# Designing a nanobody against an actinomycete Zn-ribbon-like protein

The target is a conserved actinomycete protein containing a Zn-ribbon-like motif, possibly RNA-binding. The sequence used here may be only one domain of it.

Target sequence: MGEADLAELLAFIPRWLAVVDAETPRQRAAELNELLTMSSSHPRLTDHADGGWHIHYRDDDLGLAGVVRAVVSVGTALHLTGRGMDRLSRCALAECGRAYGDFTRAGRQRYCSHACANRDAVRRFRARRAERSG

The binder is a nanobody, a single antibody domain that reaches its target mainly through three loops, CDR1 to CDR3. Residues of both proteins are numbered sequentially along the chains shown.

Starting nanobody: QVQLQESGGGLVQAGGSLRLSCAASAADGVISILGWYRQAPGKERAAAAAAHRNGTTYAADSVKGRFTISRDNAKNTVYLQMNSLKPEDTAVYYCAAFQFGPGFQFYWGQGTQVTVSS

Here is the predicted structure of the unmutated complex.
């Protein structure tokens, strides 16, 4: 991985998190469409490679960042269109906050993992006990 | 899962220096990239500098020549030496870790405030 590849990956992450943090499906789709455009090439004419005009399809040698951007952007789009536009969120445990996709049948997942769900449940239980034992 | 611990922020006069450090711990897997994002008031979080475990580094154009990033792979720790600080460097600096493995994992630290006064 070279410096340019690293720079591209680092710039992508906040943009993908904007998709995660979008407030409405329309906003989420707009953010994701921007990423999909950035992650793909289209046919174009160029004369810079060898002094003649030729058609250029897309970058033939994707670096690691290019592969990650394409896989993540397209994968996110496939998940949301297949399962629902609301199936991408942040973990409800405040100290975690990790982004996750909801693959459950009911679509009601609130935590990125069972461990986070259990940790939050224990915390709520202890808070209720503290209130009653005062 | 990855835990990130940042240190080294604070208040400094313009022209001064600070050194940030971030120690990462991972239960499994290798942390491919460690680095720093920063978020100034009213701005979006943006990469300031980062280091890949293979030795490749990045620094944003706005900090090149002033900020130097270094990484100790044995300690999973990244350091950001910030010299010739300017008021526009005032931001919350977030350590960030990027882990390749089964899937793709990205982690933020809680952030450390850097304030540069004129």
């Amino acid at each position: 991985m070279g410096e340019a590849d690293l720079a591209e990956l680092l710039a992508f992450i906040p943009r993908w998190l904007a998709v995660v943090d979008a407030e409405t499906p329309r906003q989420r789709a707009a953010e994701l469409n921007e990423l999909l455009t950035m992650s793909s090439s289209h046919p174009r004419l160029t004369d810079h490679a060898d002094g003649g005009w030729h058609i250029h399809y897309r970058d033939d040698d994707l670096g690691l960042a290019g592969v990650v951007r394409a896989v993540v952007s397209v994968g996110t789009a496939l998940h949301l269109t297949g399962r629902g536009m609301d199936r991408l969120s942040r973990c409800a445990l405040a100290e975690c906050g990790r982004a996750y996709g909801d693959f459950t049948r009911a679509g009601r997942q609130r935590y990125c993992s069972h461990a986070c769900a259990n940790r939050d449940a224990v915390r709520r239980f202890r808070a209720r006990r503290a209130e009653r034992s005062g | 899962q990855v835990q990130l611990q940042e240190s080294g922020g604070g208040l400094v006069q313009a022209g001064g220096s600070l050194r940030l450090s971030c120690a990462a711990s991972a239960a499994d897997g290798v942390i491919s990239i460690l680095g720093w994002y920063r978020q100034a008031p009213g701005k979006e979080r943006a990469a300031a500098a980062a280091a890949h475990r293979n030795g490749t580094t990045y620094a944003a154009d706005s900090v090149k020549g002033r900020f130097t990033i270094s990484r100790d792979n044995a300690k999973n720790t990244v350091y950001l030496q910030m010299n010739s600080l300017k008021p526009e460097d005032t931001a919350v600096y977030y350590c960030a870790a990027f882990q390749f493995g089964p899937g793709f994992q990205f982690y933020w630290g809680q952030g450390t405030q850097v304030t540069v006064s004129s």

The site is mostly a greasy helical surface. Target residues L6, L9, L10, I13, L17, V68 and V72 offer hydrophobic side chains, with M1, G2 and E3 at one edge and the positively charged R98 in a loop. In the starting model, CDR2 covers the M1 to L10 end, while four CDR3 phenylalanines (F98, F100, F104 and F106) lie over the helices. The framework adds a salt bridge from binder K64 to target E3.

Every structure here is a computer model, and every verdict on binding is inferred from such models; nothing was measured at the bench. Each variant is compared with the parent, meaning the best design so far.

## 1. T56W with T57F

Both changes sit in CDR2. In the parent, T56 hydrogen-bonds through its side chain to the backbone of target M1 and touches G2 and E3. Its neighbor T57 makes only slight contact with E3 and L6. The variant puts large aromatic rings at both positions.

The predicted affinity class for T56W with T57F: severely compromised. The model no longer settles on a reliable placement, so there are no new contacts to read. A likely reason is size: two bulky rings replace two small side chains, and tryptophan cannot simply stand in for threonine's small hydroxyl. The pair does not show which change matters more.

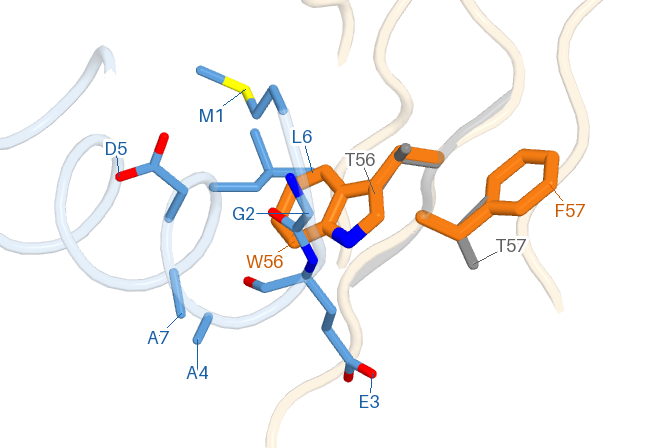
T56W and T57F laid onto the parent's pose near target residues M1 to A7, with old side chains gray, new ones orange and the target blue. In every panel, a dashed line is a polar contact in that particular model; the text follows the consensus of the predictions, so the two can differ.

## 2. P102L

P102 is in CDR3 and has no lasting contact with the target in the parent. The change swaps a rigid proline for a flexible, greasy leucine.

Following P102L, the target is predicted to be bound about as well as by the parent, which stays in place. L102 finds no lasting contact either. That fits the result: a side chain that meets nothing before or after has little direct influence on the interface.

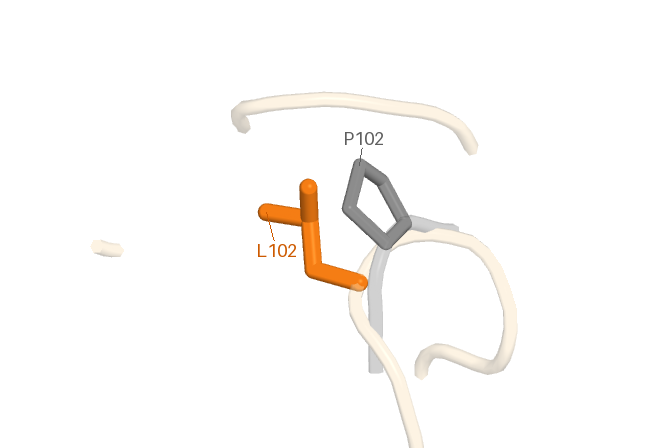
P102L in CDR3, with no target residue close enough to be drawn.

## 3. A50G with Y58W

These are both CDR2 changes. A50 rests against target L10. Y58 reaches further, covering E3, L6, A7 and L10. The variant trims the first to glycine and enlarges the second to tryptophan.

Carrying A50G and Y58W, the binder is predicted to form an interaction that roughly matches the parent's, and the parent is kept. W58 covers the same four residues as the tyrosine did, while G50 keeps only a faint touch on L6 and L10. Tryptophan is also large and aromatic, which probably lets it fill tyrosine's role, though a small effect from one change could be hiding one from the other.

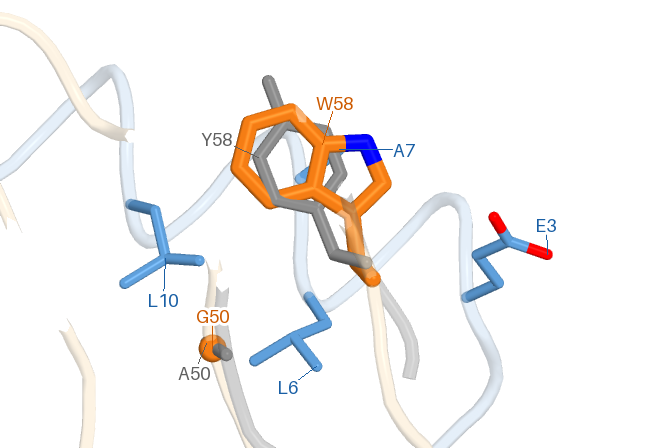
Y58W and A50G in CDR2, beside target residues E3, L6, A7 and L10.

## 4. V30I with Y58V

V30, in CDR1, has no lasting contact with the target. Y58 is the CDR2 tyrosine spread over E3, L6, A7 and L10. Here it becomes valine, while V30 gains a little bulk as isoleucine.

The affinity class for V30I with Y58V is predicted to be compromised, so the parent stands. The model gives no dependable pose. Valine is much smaller than tyrosine and has no ring, so lost coverage at position 58 is a reasonable suspicion, but the paired change leaves it unproven.

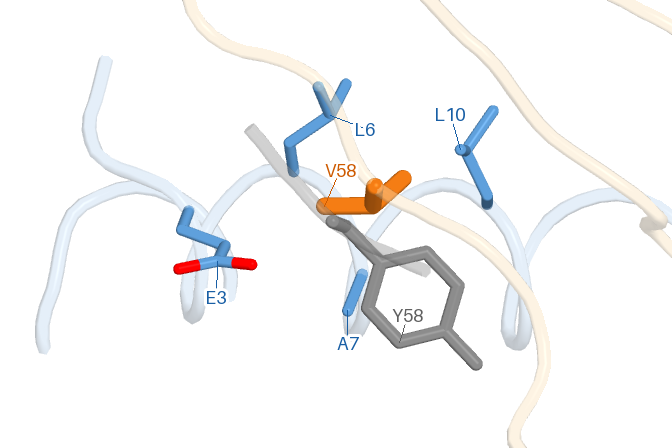
Y58V in CDR2, near target residues E3, L6, A7 and L10.

## 5. H52I

H52, in CDR2, lies against target M1. The change replaces its polar aromatic ring with a branched, purely greasy side chain.

Following H52I, the target is predicted to be bound worse than by the parent, which is retained. This is a single change, so the loss belongs to it. With no trustworthy pose, contacts cannot explain the drop. Isoleucine would seem compatible with greasy M1, so hydrophobicity alone is apparently not enough here; the missing ring may matter.

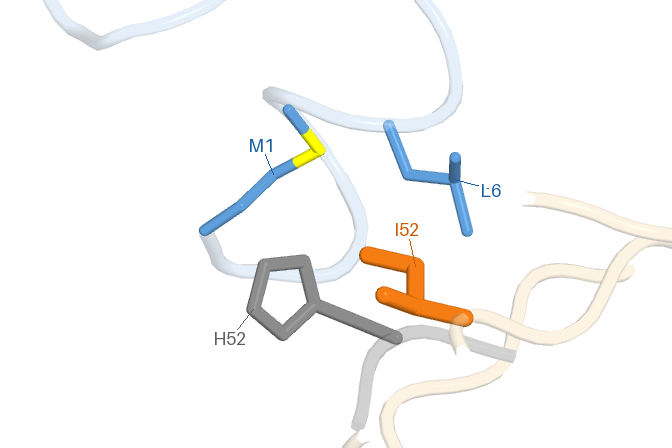
H52I in CDR2, with target residues M1 and L6.

## 6. F106D

F106 is near the end of CDR3 and lies against target I13 and L17. The change trades its large greasy ring for a small, negatively charged side chain.

Carrying F106D, the binder is predicted to form a stronger interaction than the parent's, and this variant becomes the new parent. D106 still touches L17 and now forms a salt bridge with target R90. Opposite charges attract, which is the likely reason for the gain.

The surroundings change too. The Q105 side chain hydrogen-bonds to the backbone of target C96, and the backbone of P102 hydrogen-bonds to R98, while I33, F98 and F104 each give up a contact.

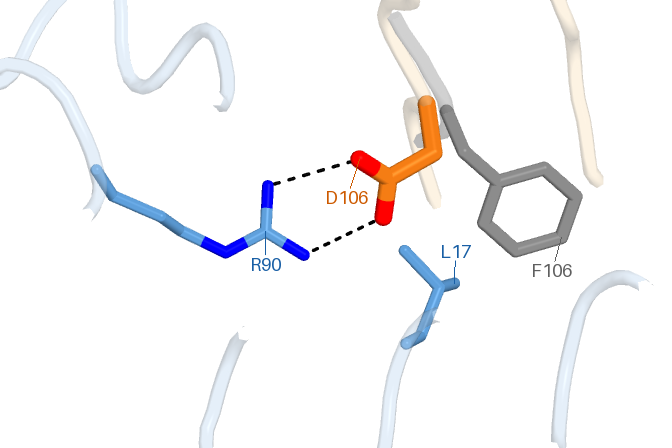
F106D near target residues L17 and R90, with the old binder laid onto the new pose.

## 7. F104L

In the new parent, CDR3 residue F104 sits against target I13 and W16. Leucine is still greasy, but smaller and without a ring.

The predicted affinity class for F104L: essentially unaltered. The parent stays. L104 keeps I13 but loses W16, and its backbone now hydrogen-bonds to the backbone of target A99. The position seems to accept a smaller greasy residue, perhaps because the new backbone bond offsets the lost contact.

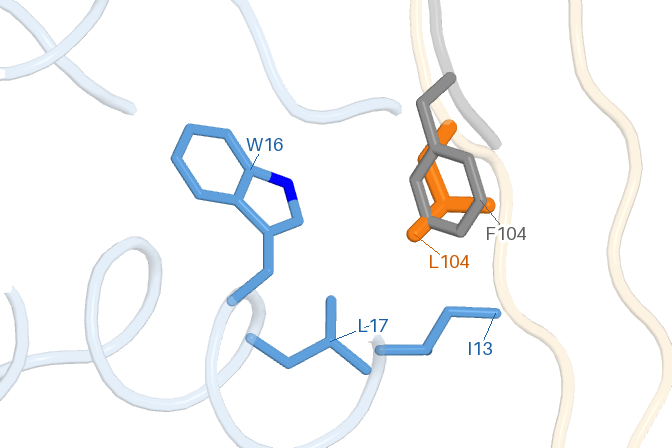
F104L in CDR3, near target residues I13, W16 and L17.

## 8. Y58I with D106L

Y58 now covers target L6, A7 and L10. D106 holds the salt bridge to R90 and touches L17. The variant makes both positions aliphatic, with isoleucine in CDR2 and leucine in CDR3.

Following Y58I and D106L, the target is predicted to be bound far worse than by the parent, which remains. No convincing pose emerges. Leucine carries no charge, so it cannot pair with R90, and isoleucine lacks tyrosine's ring. Either loss could contribute, and the variant cannot divide the blame.

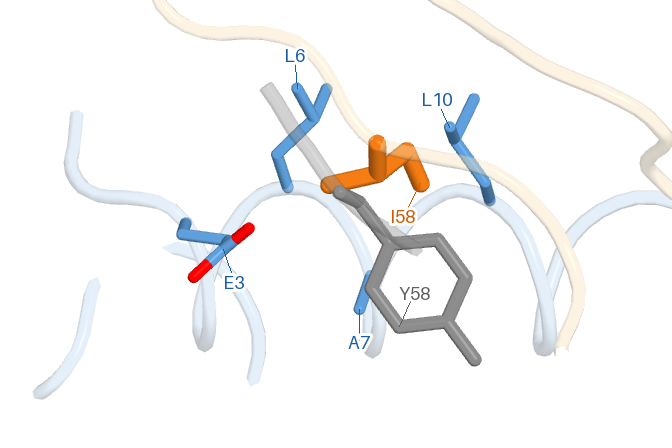
Y58I in CDR2, near target residues E3, L6, A7 and L10.

## 9. G103F with F104V

These CDR3 neighbors change together. G103 only grazes target R98, while F104 lies against I13 and W16. The variant places the large ring at 103 and a compact valine at 104.

Carrying G103F and F104V, the binder is predicted to interact more strongly than the parent, and it becomes the new parent. The binder's F103 reaches a new group of target residues: W16, T76, H79, L88, G101 and the target's own F103. V104 keeps both I13 and W16. The added greasy surface at 103 probably helps, but the whole pose shifts and the changes were not separated.

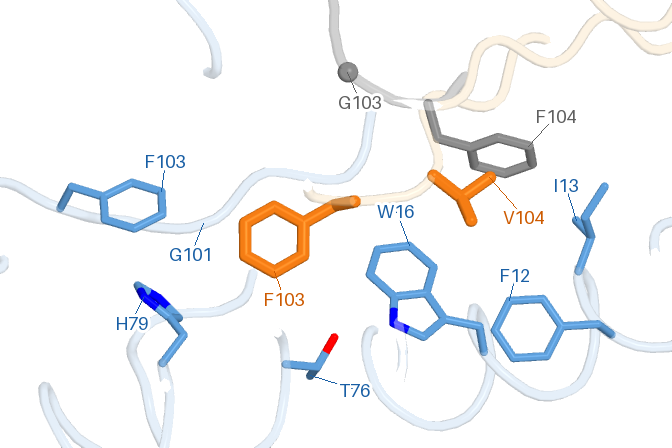
G103F and F104V in CDR3, among target residues F12, I13, W16, T76, H79, G101 and F103.

## 10. F100V

F100, in CDR3, lies over target L9, I13 and V68. Valine keeps the greasy character but gives up most of the size.

The affinity class for F100V is predicted to be unaltered, and the parent is kept. This is somewhat surprising, since V100 retains only a light touch on V68. The contacts alone do not explain why so little is lost; the model simply appears not to depend on the full ring here.

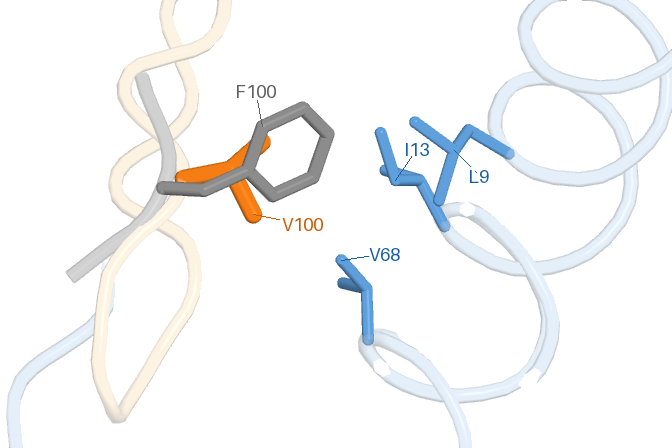
F100V in CDR3, near target residues L9, I13 and V68.

## 11. I33L with V104A

I33, in CDR1, rests against target L6 and L9. V104, in CDR3, meets I13 and W16. One change reshapes a greasy side chain at nearly the same size; the other shrinks one to a single methyl group.

Following I33L and V104A, the target is predicted to be bound far worse than by the parent, which holds its place. The pose is not reliable. Alanine offers less greasy surface than valine, so a poorly filled spot near I13 and W16 is plausible, but I33L may share responsibility.

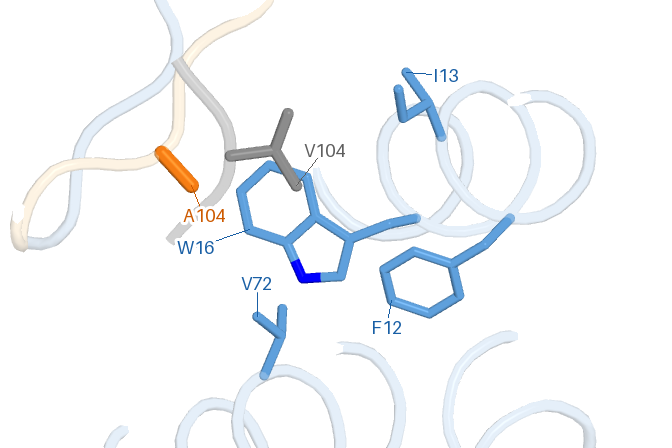
V104A laid onto the parent's pose, near target residues F12, I13, W16 and V72.

## 12. R53Y with F103L

R53, in CDR2, has no lasting contact with the target. The binder's F103 touches W16, T76, H79, L88, G101 and the target's F103. The variant turns R53 into tyrosine and F103 into the smaller leucine.

Carrying R53Y and F103L, the binder is predicted to form a stronger interaction than the parent's, so it takes over as parent. L103 touches fewer residues, namely W16, L88, A99 and Y100, while V104 gains V72. Y53 still meets nothing. That points toward position 103, where a smaller greasy side chain may fit better, but the pair does not prove it.

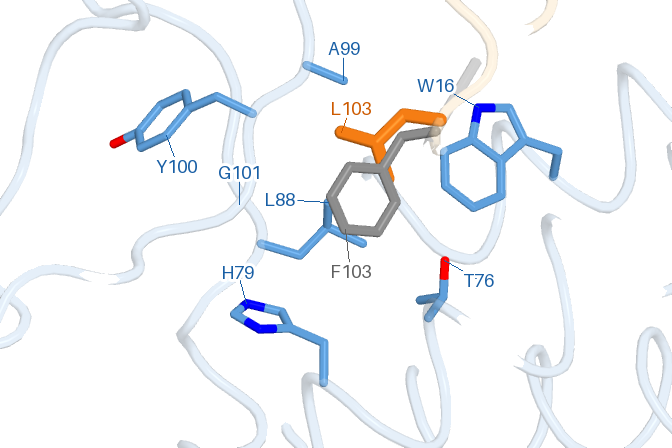
F103L in CDR3, near target residues W16, T76, H79, L88, A99, Y100 and G101.

## 13. Y58V with Q105L

Y58 again covers target E3, L6, A7 and L10. Q105, in CDR3, lies against R98 and A99, and its side chain hydrogen-bonds to the backbone of A99. Both residues become aliphatic.

The predicted affinity class for Y58V with Q105L: severely compromised. The parent stays. V58 keeps E3 and L6 but loses A7 and L10, and L105 has no lasting contact at all. Leucine's side chain cannot hydrogen-bond, and valine covers less surface, so both changes plausibly hurt.

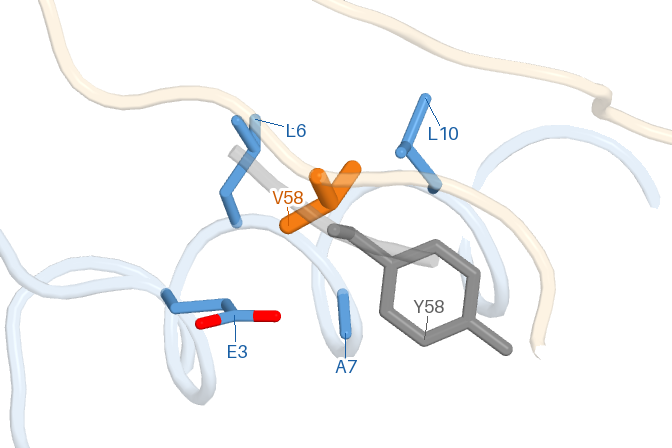
Y58V in CDR2, near target residues E3, L6, A7 and L10.

## 14. F98M with P102T

F98, in CDR3, rests against target I13. P102 now lightly brushes V72 and T76. The variant swaps a ring for a flexible methionine and a proline for a small polar threonine.

Following F98M and P102T, the target is predicted to be bound far worse than by the parent, which is kept. Yet M98 still meets I13, and T102 still grazes V72. Small contacts shift elsewhere, with I33 losing L9 and T56 losing L6, but nothing accounts clearly for so large a drop.

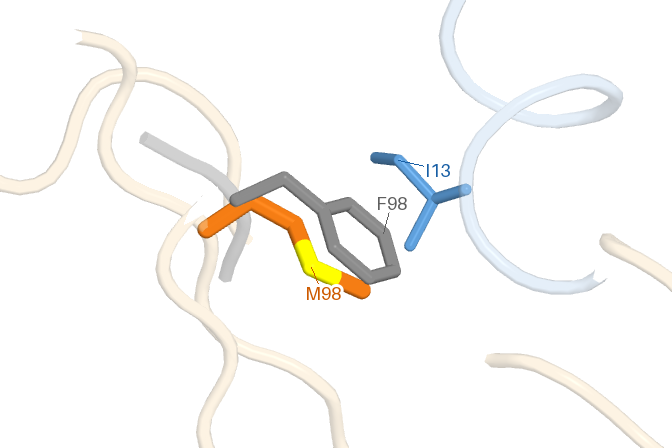
F98M in CDR3, beside target residue I13.

## 15. H52S with Q105D

H52 touches target M1 and L6. Q105 holds R98 and A99, including the bond to A99's backbone. The variant shortens the first to serine and gives the second a negative charge.

Carrying H52S and Q105D, the binder is predicted to interact far more weakly than the parent, which remains in place. S52 retains only traces of its contacts. D105 stays against R98 but loses A99 and the hydrogen bond, and the pose moves. Aspartate might seem a natural partner for positive R98, yet no salt bridge appears. Lost contact at both positions probably contributes.

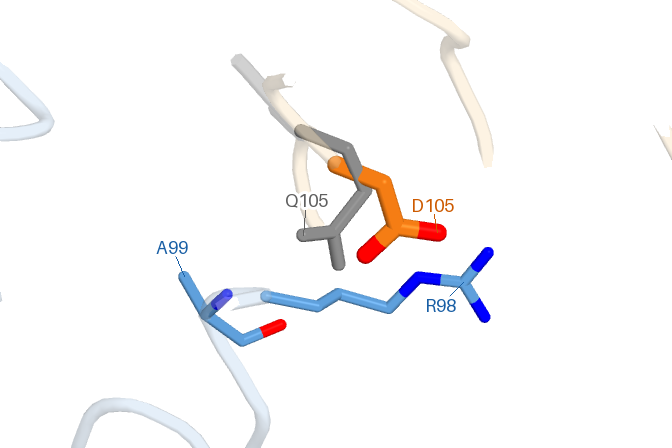
Q105D in CDR3, near target residues R98 and A99.

## 16. G29F with L103F

G29, in CDR1, has no lasting contact with the target. L103 touches W16, L88, A99 and Y100. Both positions receive phenylalanine, which returns 103 to an earlier residue.

The affinity class for G29F with L103F is predicted to be compromised, leaving the parent unchanged. F103 recovers its wider set of neighbors, including T76, H79 and the target's F103, while V104 loses V72. F29 meets nothing. More contacts do not mean a better prediction here; the larger ring may fit less well, though G29F clouds the comparison.

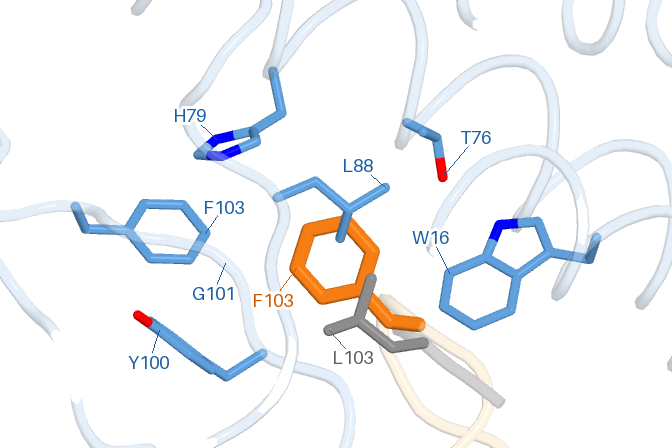
L103F in CDR3, near target residues W16, T76, H79, L88, Y100, G101 and F103.

## The final design

The best design is the parent from variant 12. It differs from the start by R53Y, G103L, F104V and F106D, and is predicted to bind far better than the start.

Final nanobody: QVQLQESGGGLVQAGGSLRLSCAASAADGVISILGWYRQAPGKERAAAAAAHYNGTTYAADSVKGRFTISRDNAKNTVYLQMNSLKPEDTAVYYCAAFQFGPLVQDYWGQGTQVTVSS

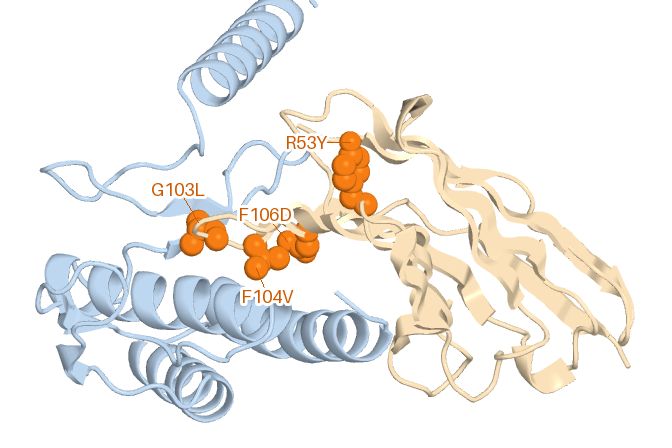
The whole final complex, with the target pale blue, the binder pale orange and the side chains that differ from the start shown as orange spheres.

## What this target wants from a binder

The predictions favor a nanobody that covers the greasy helices and adds a few well-placed polar contacts.

In CDR2, position 58 favors a large aromatic residue over L6, A7 and L10. Tryptophan appears to stand in for tyrosine, whereas valine and isoleucine appear only in losing variants, always beside another change. Histidine is the best residue tried at 52: isoleucine alone is worse, and serine belongs to a losing pair. Threonine at 56 bonds to M1's backbone, and putting bulky rings at 56 and 57 together is best avoided.

In CDR3, the clearest lesson is a negative charge at 106 to pair with R90, since F106D improves the prediction by itself. Position 105 favors glutamine, which bonds to A99's backbone; leucine and aspartate both sit in much weaker pairs. Position 103 seems to suit a mid-sized greasy residue such as leucine, and 104 a compact one such as valine, with alanine probably too small. These two readings rest on paired changes.

Not every contact carries equal weight. F100 can shrink to valine at little predicted cost, while F98M with P102T fails for reasons the contacts do not show. The salt bridge from K64 to E3 and the hydrogen bond from Y107 to R98 are present in the final model but were never tested, so keeping them is a cautious choice rather than a demonstrated need.